# Mutating a minibinder against a DUF1062 domain

The binder covered a helical surface and a neighbouring loop on a DUF1062 domain-containing protein from Lachnospiraceae. All structures and outcomes here were computed, and none was tested at the bench.

Target: MSCLRKSEYRIEPTESYRILRNCSGCGEKRSYVNTGNFRVNANGRRIDVWLIYQCEKCKHTYNLTIMERVRPEEIPEETYKKFLANDKELAFQYGLDHMLMNRNRAEIERDKITYHICREEDCGDEIESLSGECVVVSNPYEVKVRADKLLAEIFEVSRSKVRQMEKEGEVSQLPKYVGKEMEVQCQKIN

Starting binder, 84 residues: MVDVSLVLAGGRSQKMLLDTDEPDLEKVAEEGARTIFLEHPRLFDGVDDDNGNVDAVVYLKRDGKKAAPIVAVNKKTKTAIVRQ

Predicted structure:
């Protein structure tokens, strides 16, 4: 039976990813934290831009490459000013950019990120009589969140109640973690 | 008329309209940067190197044509030269 009504939620991180890497100052792998500061060099006719990360313990720096040897006319003026001013919103956006992390071969940590849950408006169409509804959760930044914990927050019940609902068939089987997207079939609840 | 916007370290900027028939936008950038320095010298405080040079990106627009050369403004000689 298809879902006739959907309740949509989105997991939104409230901090950027940490980067896990060897720290020469500590002599071991450490979490590096986004400082929100850019480094900008003008070198000949080219501009380089990095986002500065620091070891959480010893503050040794790591520079994440944003752009390399770019002509200034290729950078919108307002963006260039934001780099120079250490715009915190821009630094936050880059700190959540998976493509950027992949280009730098950076190992990201997802399991210590704070987040909040945003509710979207309901989007179900009434084609048949109501027989069930769905909870759809999008997690585009792949924050590491337990599925039972998330549903407990959404339904305002305990995690053990969510597990009971799963066992009794009131919700469909849950994955351990939300993943990039999770869809849960729910029985109509009184 | 050429729309000129000079951007410095820290994100500080200054705009002007430059009245010139010079077709070479790099020469326009040098003229614009020098003019902005002479009119707003304090804008360039605290960012020069040991030789008195301050680097800026000079955004230009004229008749749909755009350029953004990097210009070295020398505070001691009061000159502006496009970086090569």
């Amino acid at each position: 039976m298809s879902c006739l009504r959907k309740s949509e939620y989105r997991i939104e991180p409230t901090e950027s990813y940490r980067i896990l890497r060897n720290c020469s100052g500590c002599g071991e792998k450490r979490s590096y934290v986004n400082t929100g500061n850019f480094r900008v060099n003008a070198n000949g006719r080219r501009i380089d831009v990095w986002l500065i990360y620091q070891c959480e313990k010893c503050k040794h720096t790591y520079n994440l490459t944003i752009m390399e040897r770019v002509r200034p006319e290729e950078i919108p003026e307002e963006t260039y000013k934001k780099f120079l001013a250490n715009d915190k919103e821009l630094a936050f956006q880059y700190g959540l950019d998976h493509m950027l992390m992949n280009r730098n071969r950076a190992e990201i940590e997802r399991d210590k990120i704070t987040y909040h849950i945003c509710r979207e408006e309901d989007c179900g169409d009434e084609i048949e009589s109501l027989s069930g509804e769905c909870v759809v959760v999008s997690n585009p930044y792949e924050v590491k969140v337990r599925a039972d914990k998330l549903l407990a927050e959404i339904f305002e019940v305990s995690r053990s109640k969510v597990r009971q609902m799963e066992k009794e068939g009131e919700v469909s089987q849950l994955p351990k973690y939300v993943g990039k997207e999770m869809e849960v079939q729910c029985q109509k609840i009184n | 008329m050429v729309d000129v916007s000079l951007v410095l370290a820290g994100g500080r900027s200054q705009k002007m309209l430059l009245d010139t028939d010079e077709p070479d936008l790099e020469k326009v950038a040098e003229e614009g940067a020098r003019t902005i320095f002479l009119e707003h010298p304090r804008l360039f405080d605290g960012v020069d190197d040991d030789n008195g040079n301050v680097d800026a990106v000079v955004y230009l627009k004229r008749d749909g044509k755009k350029a953004a050369p990097i210009v070295a403004v020398n505070k001691k000689t009061k000159t502006a030269i496009v970086r090569q």

The target's helical surface offered nonpolar groups at Pro72, Tyr80, Leu84 and Ala85, among the charges of Glu73, Glu77 and Lys81. Ile75 and Pro76 linked its helices, and the neighbouring loop ran from Ala42 to Ile47, including Arg45. The binder faced this site mainly with its strands.

Each candidate was compared with the parent, the best design up to that point. Below, mutated positions belong to the binder and the residues they touch to the target.

## G10M/G11S/I70Y

Gly10, in a loop, grazed Leu84 and Ala85, as did Gly11 in the second strand. Ile70, in the fourth strand, lay against Arg45 and Pro72. Enlarging all three was predicted to weaken binding greatly, and the candidate could not be placed reliably. Crowding was plausible, but no single mutation could be blamed.

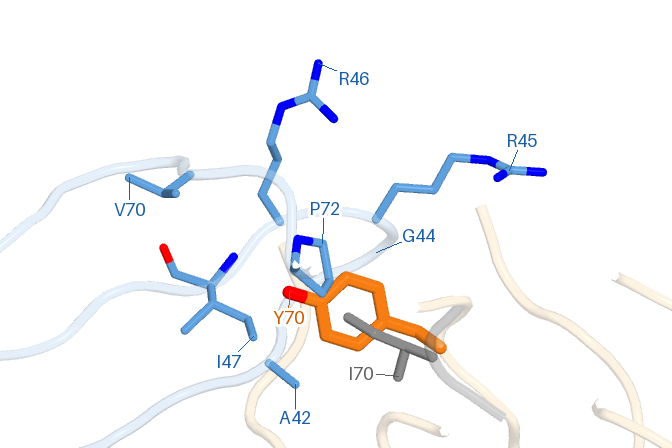
I70Y overlaid on the parent's pose near Arg45 and Pro72, with the old side chain gray, the new one orange and target residues blue. Here and below, any dashes link polar atoms that lie close in one sampled model; some don't hold up in repeat predictions, and the text doesn't count them.

## V7A

Val7, in the first strand, nestled among Glu77, Tyr80 and Lys81. With alanine, predicted binding was sharply reduced and the pose became uncertain. Removing two methyl groups probably left a gap beside the tyrosine ring and the nonpolar stems of the charged residues.

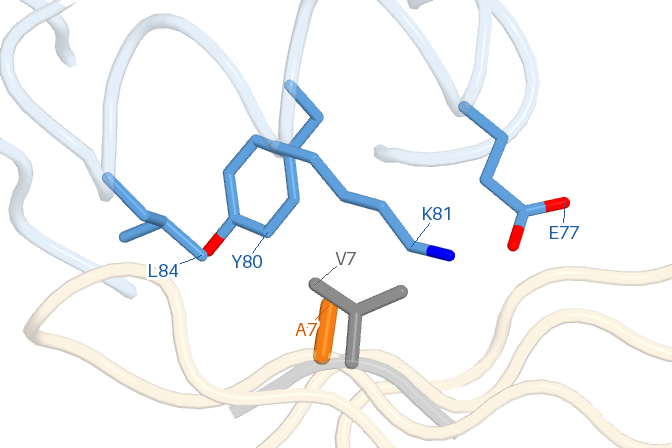
V7A beside Glu77, Tyr80, Lys81 and Leu84.

## S5G/V57A/A68L

Ser5, in the first strand, hydrogen-bonded to Glu77. Val57, in the third, touched Pro72 and Tyr80, while Ala68, in the fourth, met Pro72 and Glu73. Predicted affinity fell steeply, with no dependable pose. A lost hydroxyl, thinner packing or an oversized leucine could each have contributed.

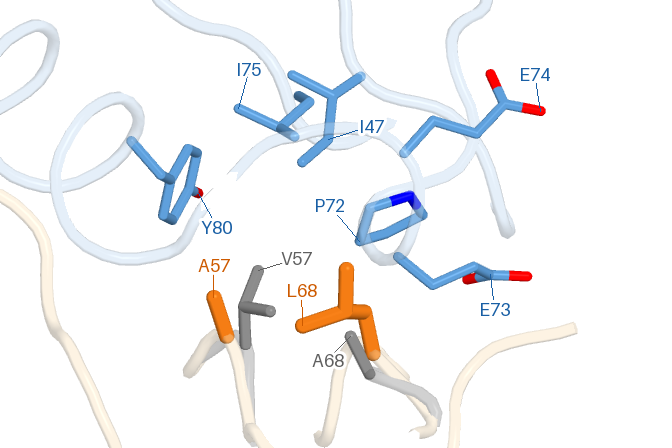
V57A and A68L on the parent's pose, near Pro72, Glu73 and Tyr80.

## Y59L

From the third strand, Tyr59 hydrogen-bonded to the backbone of Ile75 and rested against Pro76, Glu77 and Tyr80. Leucine was predicted to impair binding severely, leaving the arrangement unresolved. It has neither the broad ring nor the hydroxyl, so it probably could not replace tyrosine's combination of packing and polar anchoring.

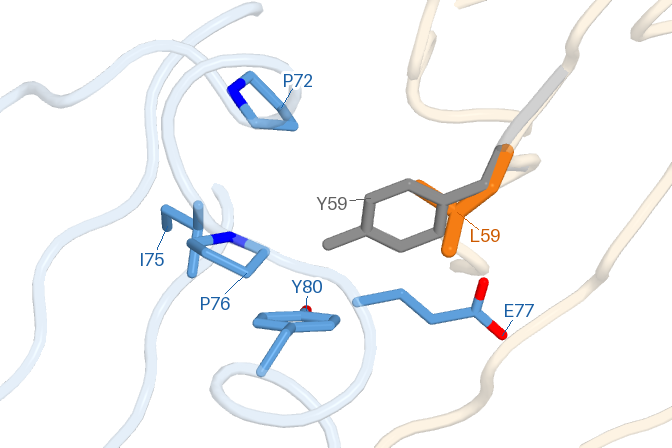
Y59L on the parent's pose, near Ile75, Pro76, Glu77 and Tyr80.

## S5E

This mutation replaced the serine hydrogen-bonded to Glu77 with glutamate. Predicted binding was greatly reduced, and no credible complex emerged. A small hydrogen-bond donor had become a longer, negative side chain, likely to repel the target's carboxylate.

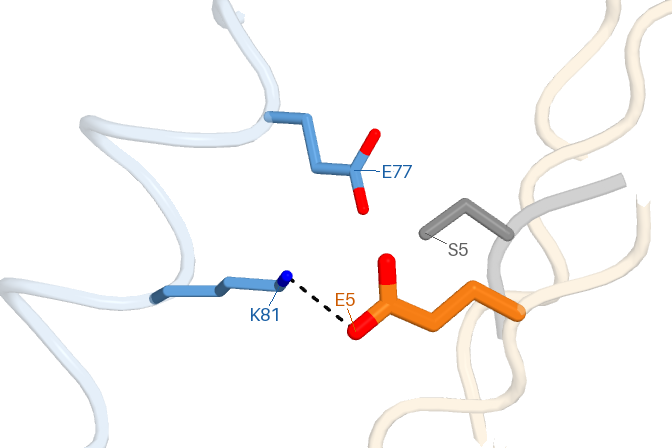
S5E beside Glu77 and Lys81.

## V7R

Arginine took valine's place among Glu77, Tyr80 and Lys81. The result was a large fall in predicted affinity, without a trustworthy pose. Although arginine could in principle pair with Glu77, its length and its charge near Lys81 probably suited this spot poorly.

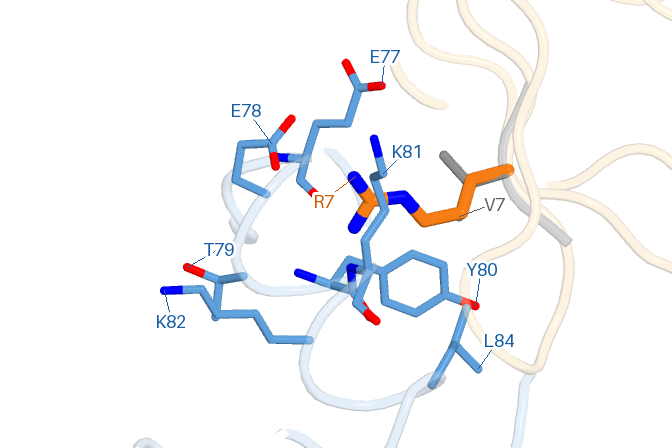
V7R on the parent's pose, among Glu77, Tyr80 and Lys81.

## V7K

Lysine, a slimmer cation, replaced the same valine against Glu77, Tyr80 and Lys81. It too was predicted to weaken binding greatly, and its placement was uncertain. The charged neighbours apparently offered valine a packing surface that a flexible, charged chain could not use.

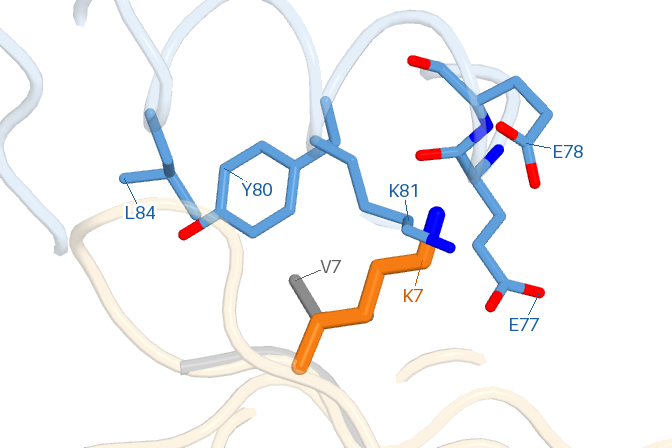
V7K on the parent's pose, near Glu77, Tyr80 and Lys81.

## V7L/A68L/I70A

Val7 lay by Tyr80, Ala68 by Pro72 and Glu73, and Ile70 by Arg45 and Pro72. After these swaps, predicted binding was far weaker and no pose was convincing. All three stayed nonpolar, suggesting that shape mattered, though their effects could not be separated.

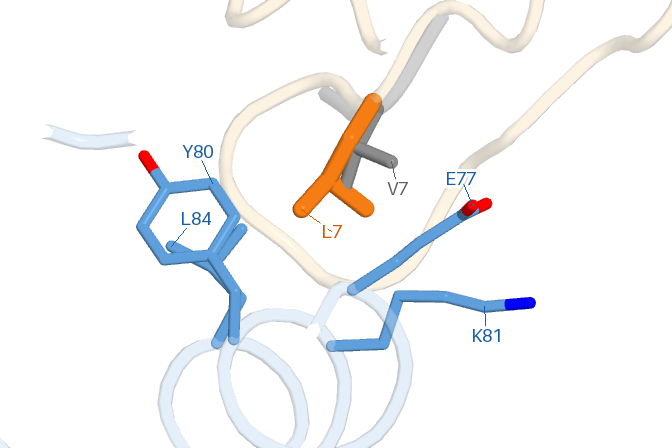
V7L on the parent's pose, near Glu77, Tyr80, Lys81 and Leu84.

## G11L

Gly11 only skimmed Lys81, Leu84 and Ala85. Leucine there was predicted to impair binding heavily, and the binder found no reliable position. There may have been too little room for a branched side chain, or the backbone may have needed a small residue.

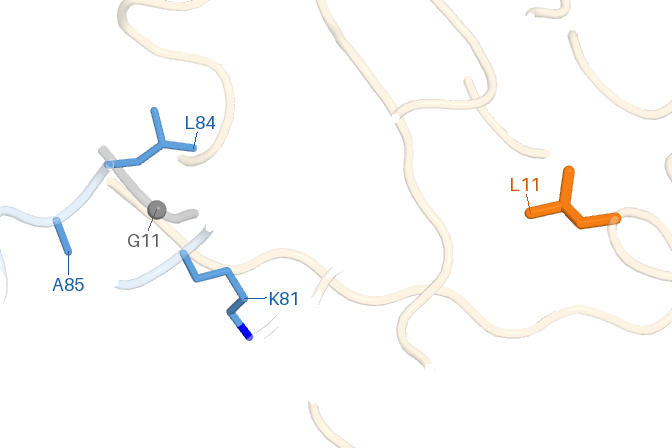
G11L on the parent's pose, facing Lys81, Leu84 and Ala85.

## E26L

Glu26, on the binder's first helix, formed a salt bridge with Arg45. Predicted affinity dropped sharply with leucine, which made no lasting contact with the target. The binder's Ile70 and Gln84 also lost Arg45, and Val57 lost Pro72. The salt bridge may therefore have held Arg45 in place for its other partners.

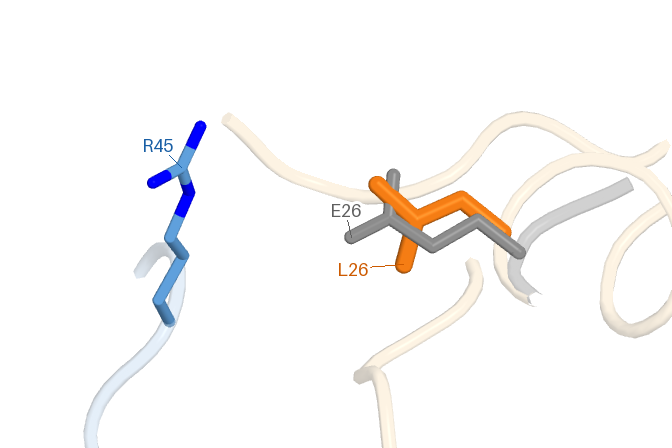
E26L near Arg45.

## E26L/I70A/R83K

Glu26 paired with Arg45, Ile70 leaned on Arg45 and Pro72, and Arg83, near the binder's end, brushed Gly44 and Arg45. Together, the mutations were predicted to weaken binding greatly, with the pose left in doubt. E26L alone had caused a large predicted loss, so little could be learned about the other two.

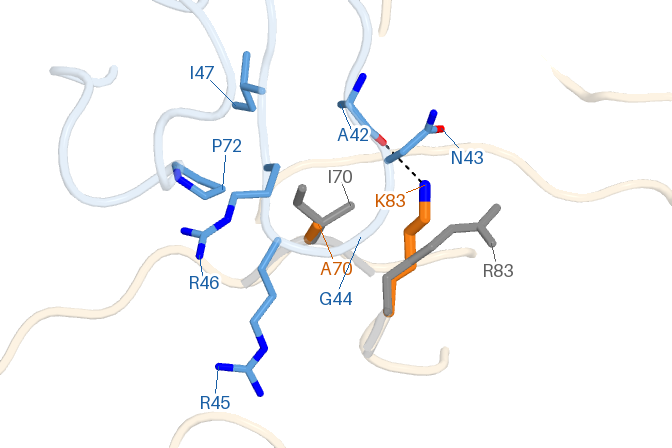
I70A and R83K near Gly44, Arg45 and Pro72.

## S5W

Tryptophan replaced the serine that hydrogen-bonded to Glu77. Predicted binding was much reduced, and the complex could not be modelled with confidence. Like glutamate, the indole removed the hydroxyl and added bulk, and it probably could not reproduce serine's close approach.

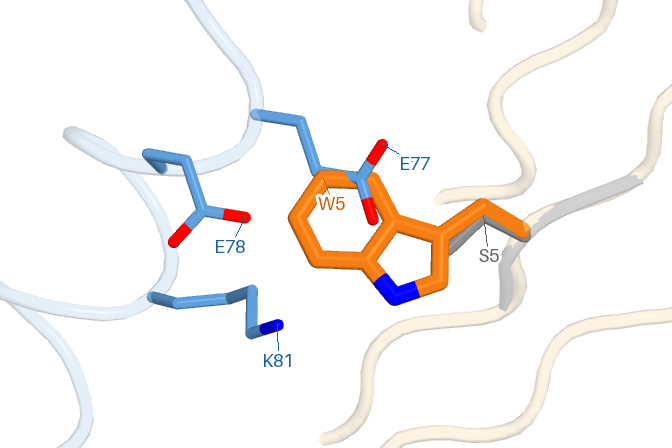
S5W on the parent's pose, near Glu77 and Lys81.

## G11S

Serine alone now replaced the glycine that skirted Lys81, Leu84 and Ala85. Predicted binding was essentially unchanged, and the parent was kept. Ser11 hydrogen-bonded to the backbone of Lys81 and touched Leu84 and Ala85. Elsewhere, the binder's Asp55 gained Ala42 and Asn43, and Ile70 gained Arg46, but Gln84 lost its hydrogen bond to Arg45.

Serine evidently fitted, although the added contacts brought no net benefit. The first candidate's predicted loss thus probably involved G10M or I70Y.

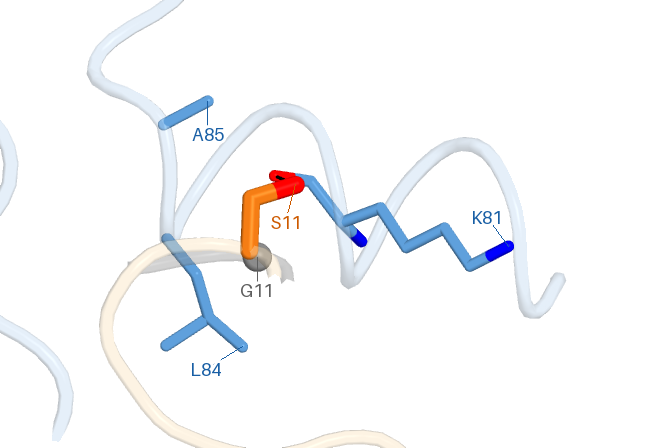
G11S beside Lys81, Leu84 and Ala85.

## G11R

Arginine was next at this glycine, which lay lightly against Lys81, Leu84 and Ala85. Predicted affinity fell. Arg11 reached Ala85, but the binder's Ser13 lost its hydrogen bond to Lys81, Val57 lost Pro72, and Tyr59 lost Tyr80. Considered with leucine and serine, this suggested that a large residue here disturbed the binder's seating.

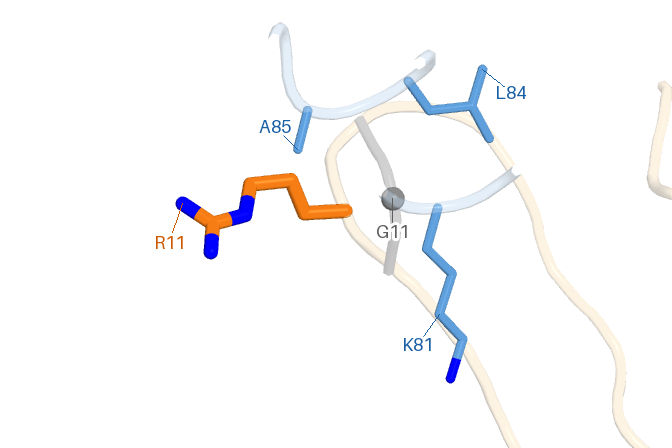
G11R beside Lys81, Leu84 and Ala85.

## R83L

Arg83 made only glancing contact with Gly44 and Arg45. Leucine was predicted to strengthen binding, and this candidate became the parent. Leu83 merely brushed Arg45. Removing a positive charge near that arginine might have helped, but the contacts gave no clear explanation.

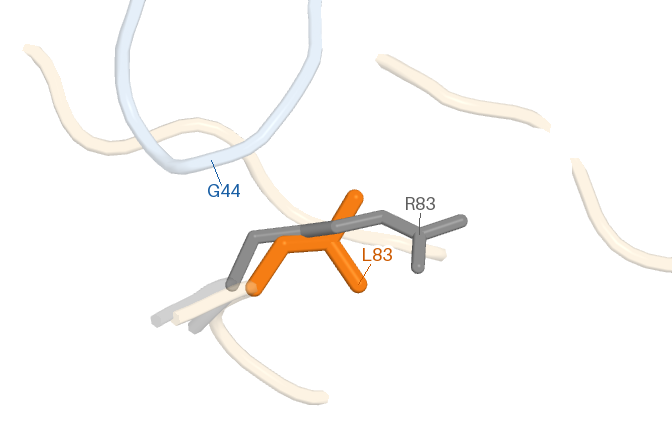
R83L near Gly44.

## L8I/T35I/L83R

Leu8, in the first strand, grazed Leu84, and Thr35, in the first helix, had no persistent target contact. Leu83, which skimmed Arg45, reverted to arginine. Predicted binding was improved, and all three mutations were carried forward.

Ile8 still only grazed Leu84, Ile35 stayed clear of the target, and Arg83 again brushed Gly44 and Arg45. This new parent differed from the start only by L8I/T35I, so that pair was beneficial, though neither was tested alone. The isoleucines may have steadied the binder's own fold.

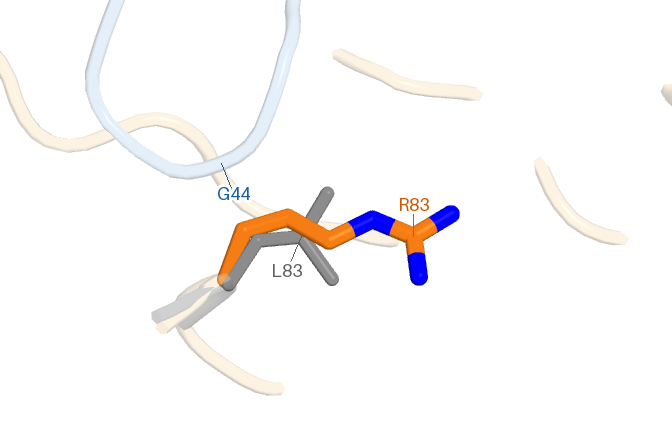
L83R near Gly44.

## P69F

Pro69, in the fourth strand, had no regular contact with the target. With phenylalanine, predicted affinity rose, giving a new parent. Phe69 touched Pro72 only lightly, but the binder's Asp55 gained Ala42 and Asn43, and Tyr59 regained Pro76. Proline lacks a backbone NH and fits strands poorly, so replacing it may have settled the sheet against the target.

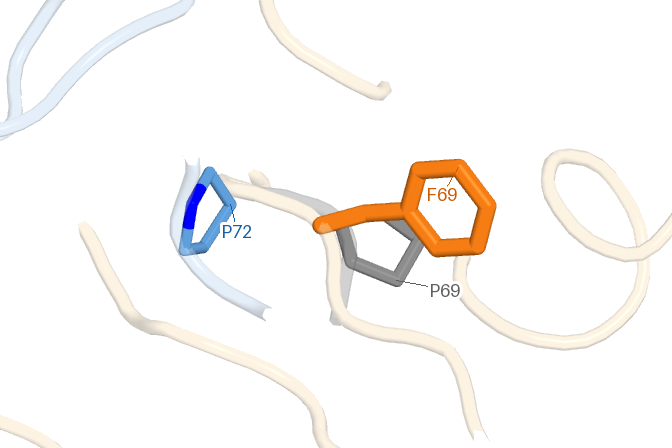
P69F near Pro72.

## V7M

Methionine replaced the valine lodged among Glu77, Tyr80 and Lys81. It was predicted to weaken binding, and the parent stood. Met7 kept those same partners and the binder's Tyr59 regained Tyr80, but Ser13 lost its hydrogen bond to Lys81. The longer chain may have nudged Lys81 aside, consistent with a site best filled by compact valine.

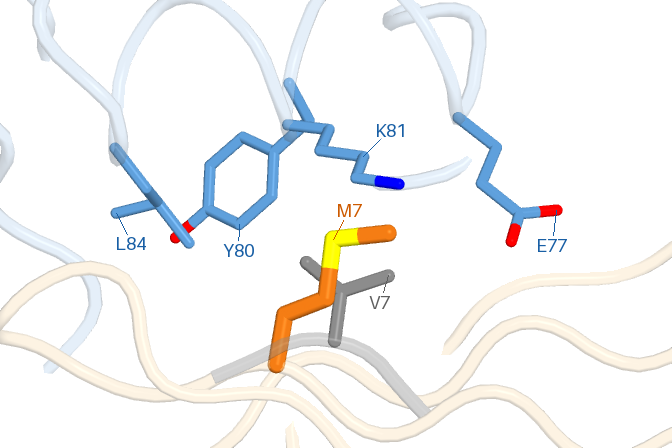
V7M beside Glu77, Tyr80, Lys81 and Leu84.

## The resulting design

The best design carried L8I/T35I/P69F. Its predicted binding was far stronger than the start's, and its interface was modelled with confidence.

Final sequence: MVDVSLVIAGGRSQKMLLDTDEPDLEKVAEEGARIIFLEHPRLFDGVDDDNGNVDAVVYLKRDGKKAAFIVAVNKKTKTAIVRQ

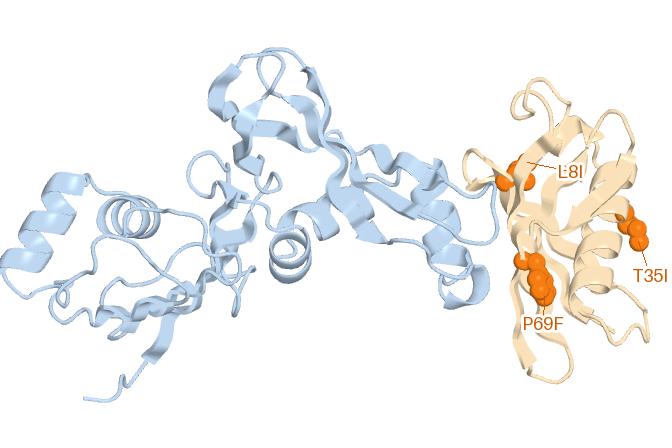
The final complex, with the target pale blue, the binder pale orange and side chains that differ from the start as orange spheres.

## What this target wants from a binder

On the target's helical surface, the predictions favored a compact nonpolar Val7 against Glu77, Tyr80 and Lys81, a small Ser5 hydroxyl for Glu77, and Tyr59 for both packing and the Ile75 backbone. The binder's Ser13 also hydrogen-bonded to Lys81, while Val57 and Ala68 covered Tyr80 and Pro72 respectively, though none of these three was mutated alone.

At the target's loop, the binder's Ile70 spanned Ala42, Arg45, Arg46 and Ile47, as well as Pro72. Asp55 met Ala42 and Asn43, and Arg83 hydrogen-bonded to the Asn43 backbone. Glutamate was favored over leucine at binder position 26, although its salt bridge to Arg45 was absent from the final interface.

The predictions argued against shrinking, lengthening or charging position 7, placing acid or bulk at 5, replacing Tyr59 with leucine, and putting large residues at 11. They favored keeping that interface intact while adjusting the positions around it, with isoleucines at 8 and 35 together and phenylalanine at 69.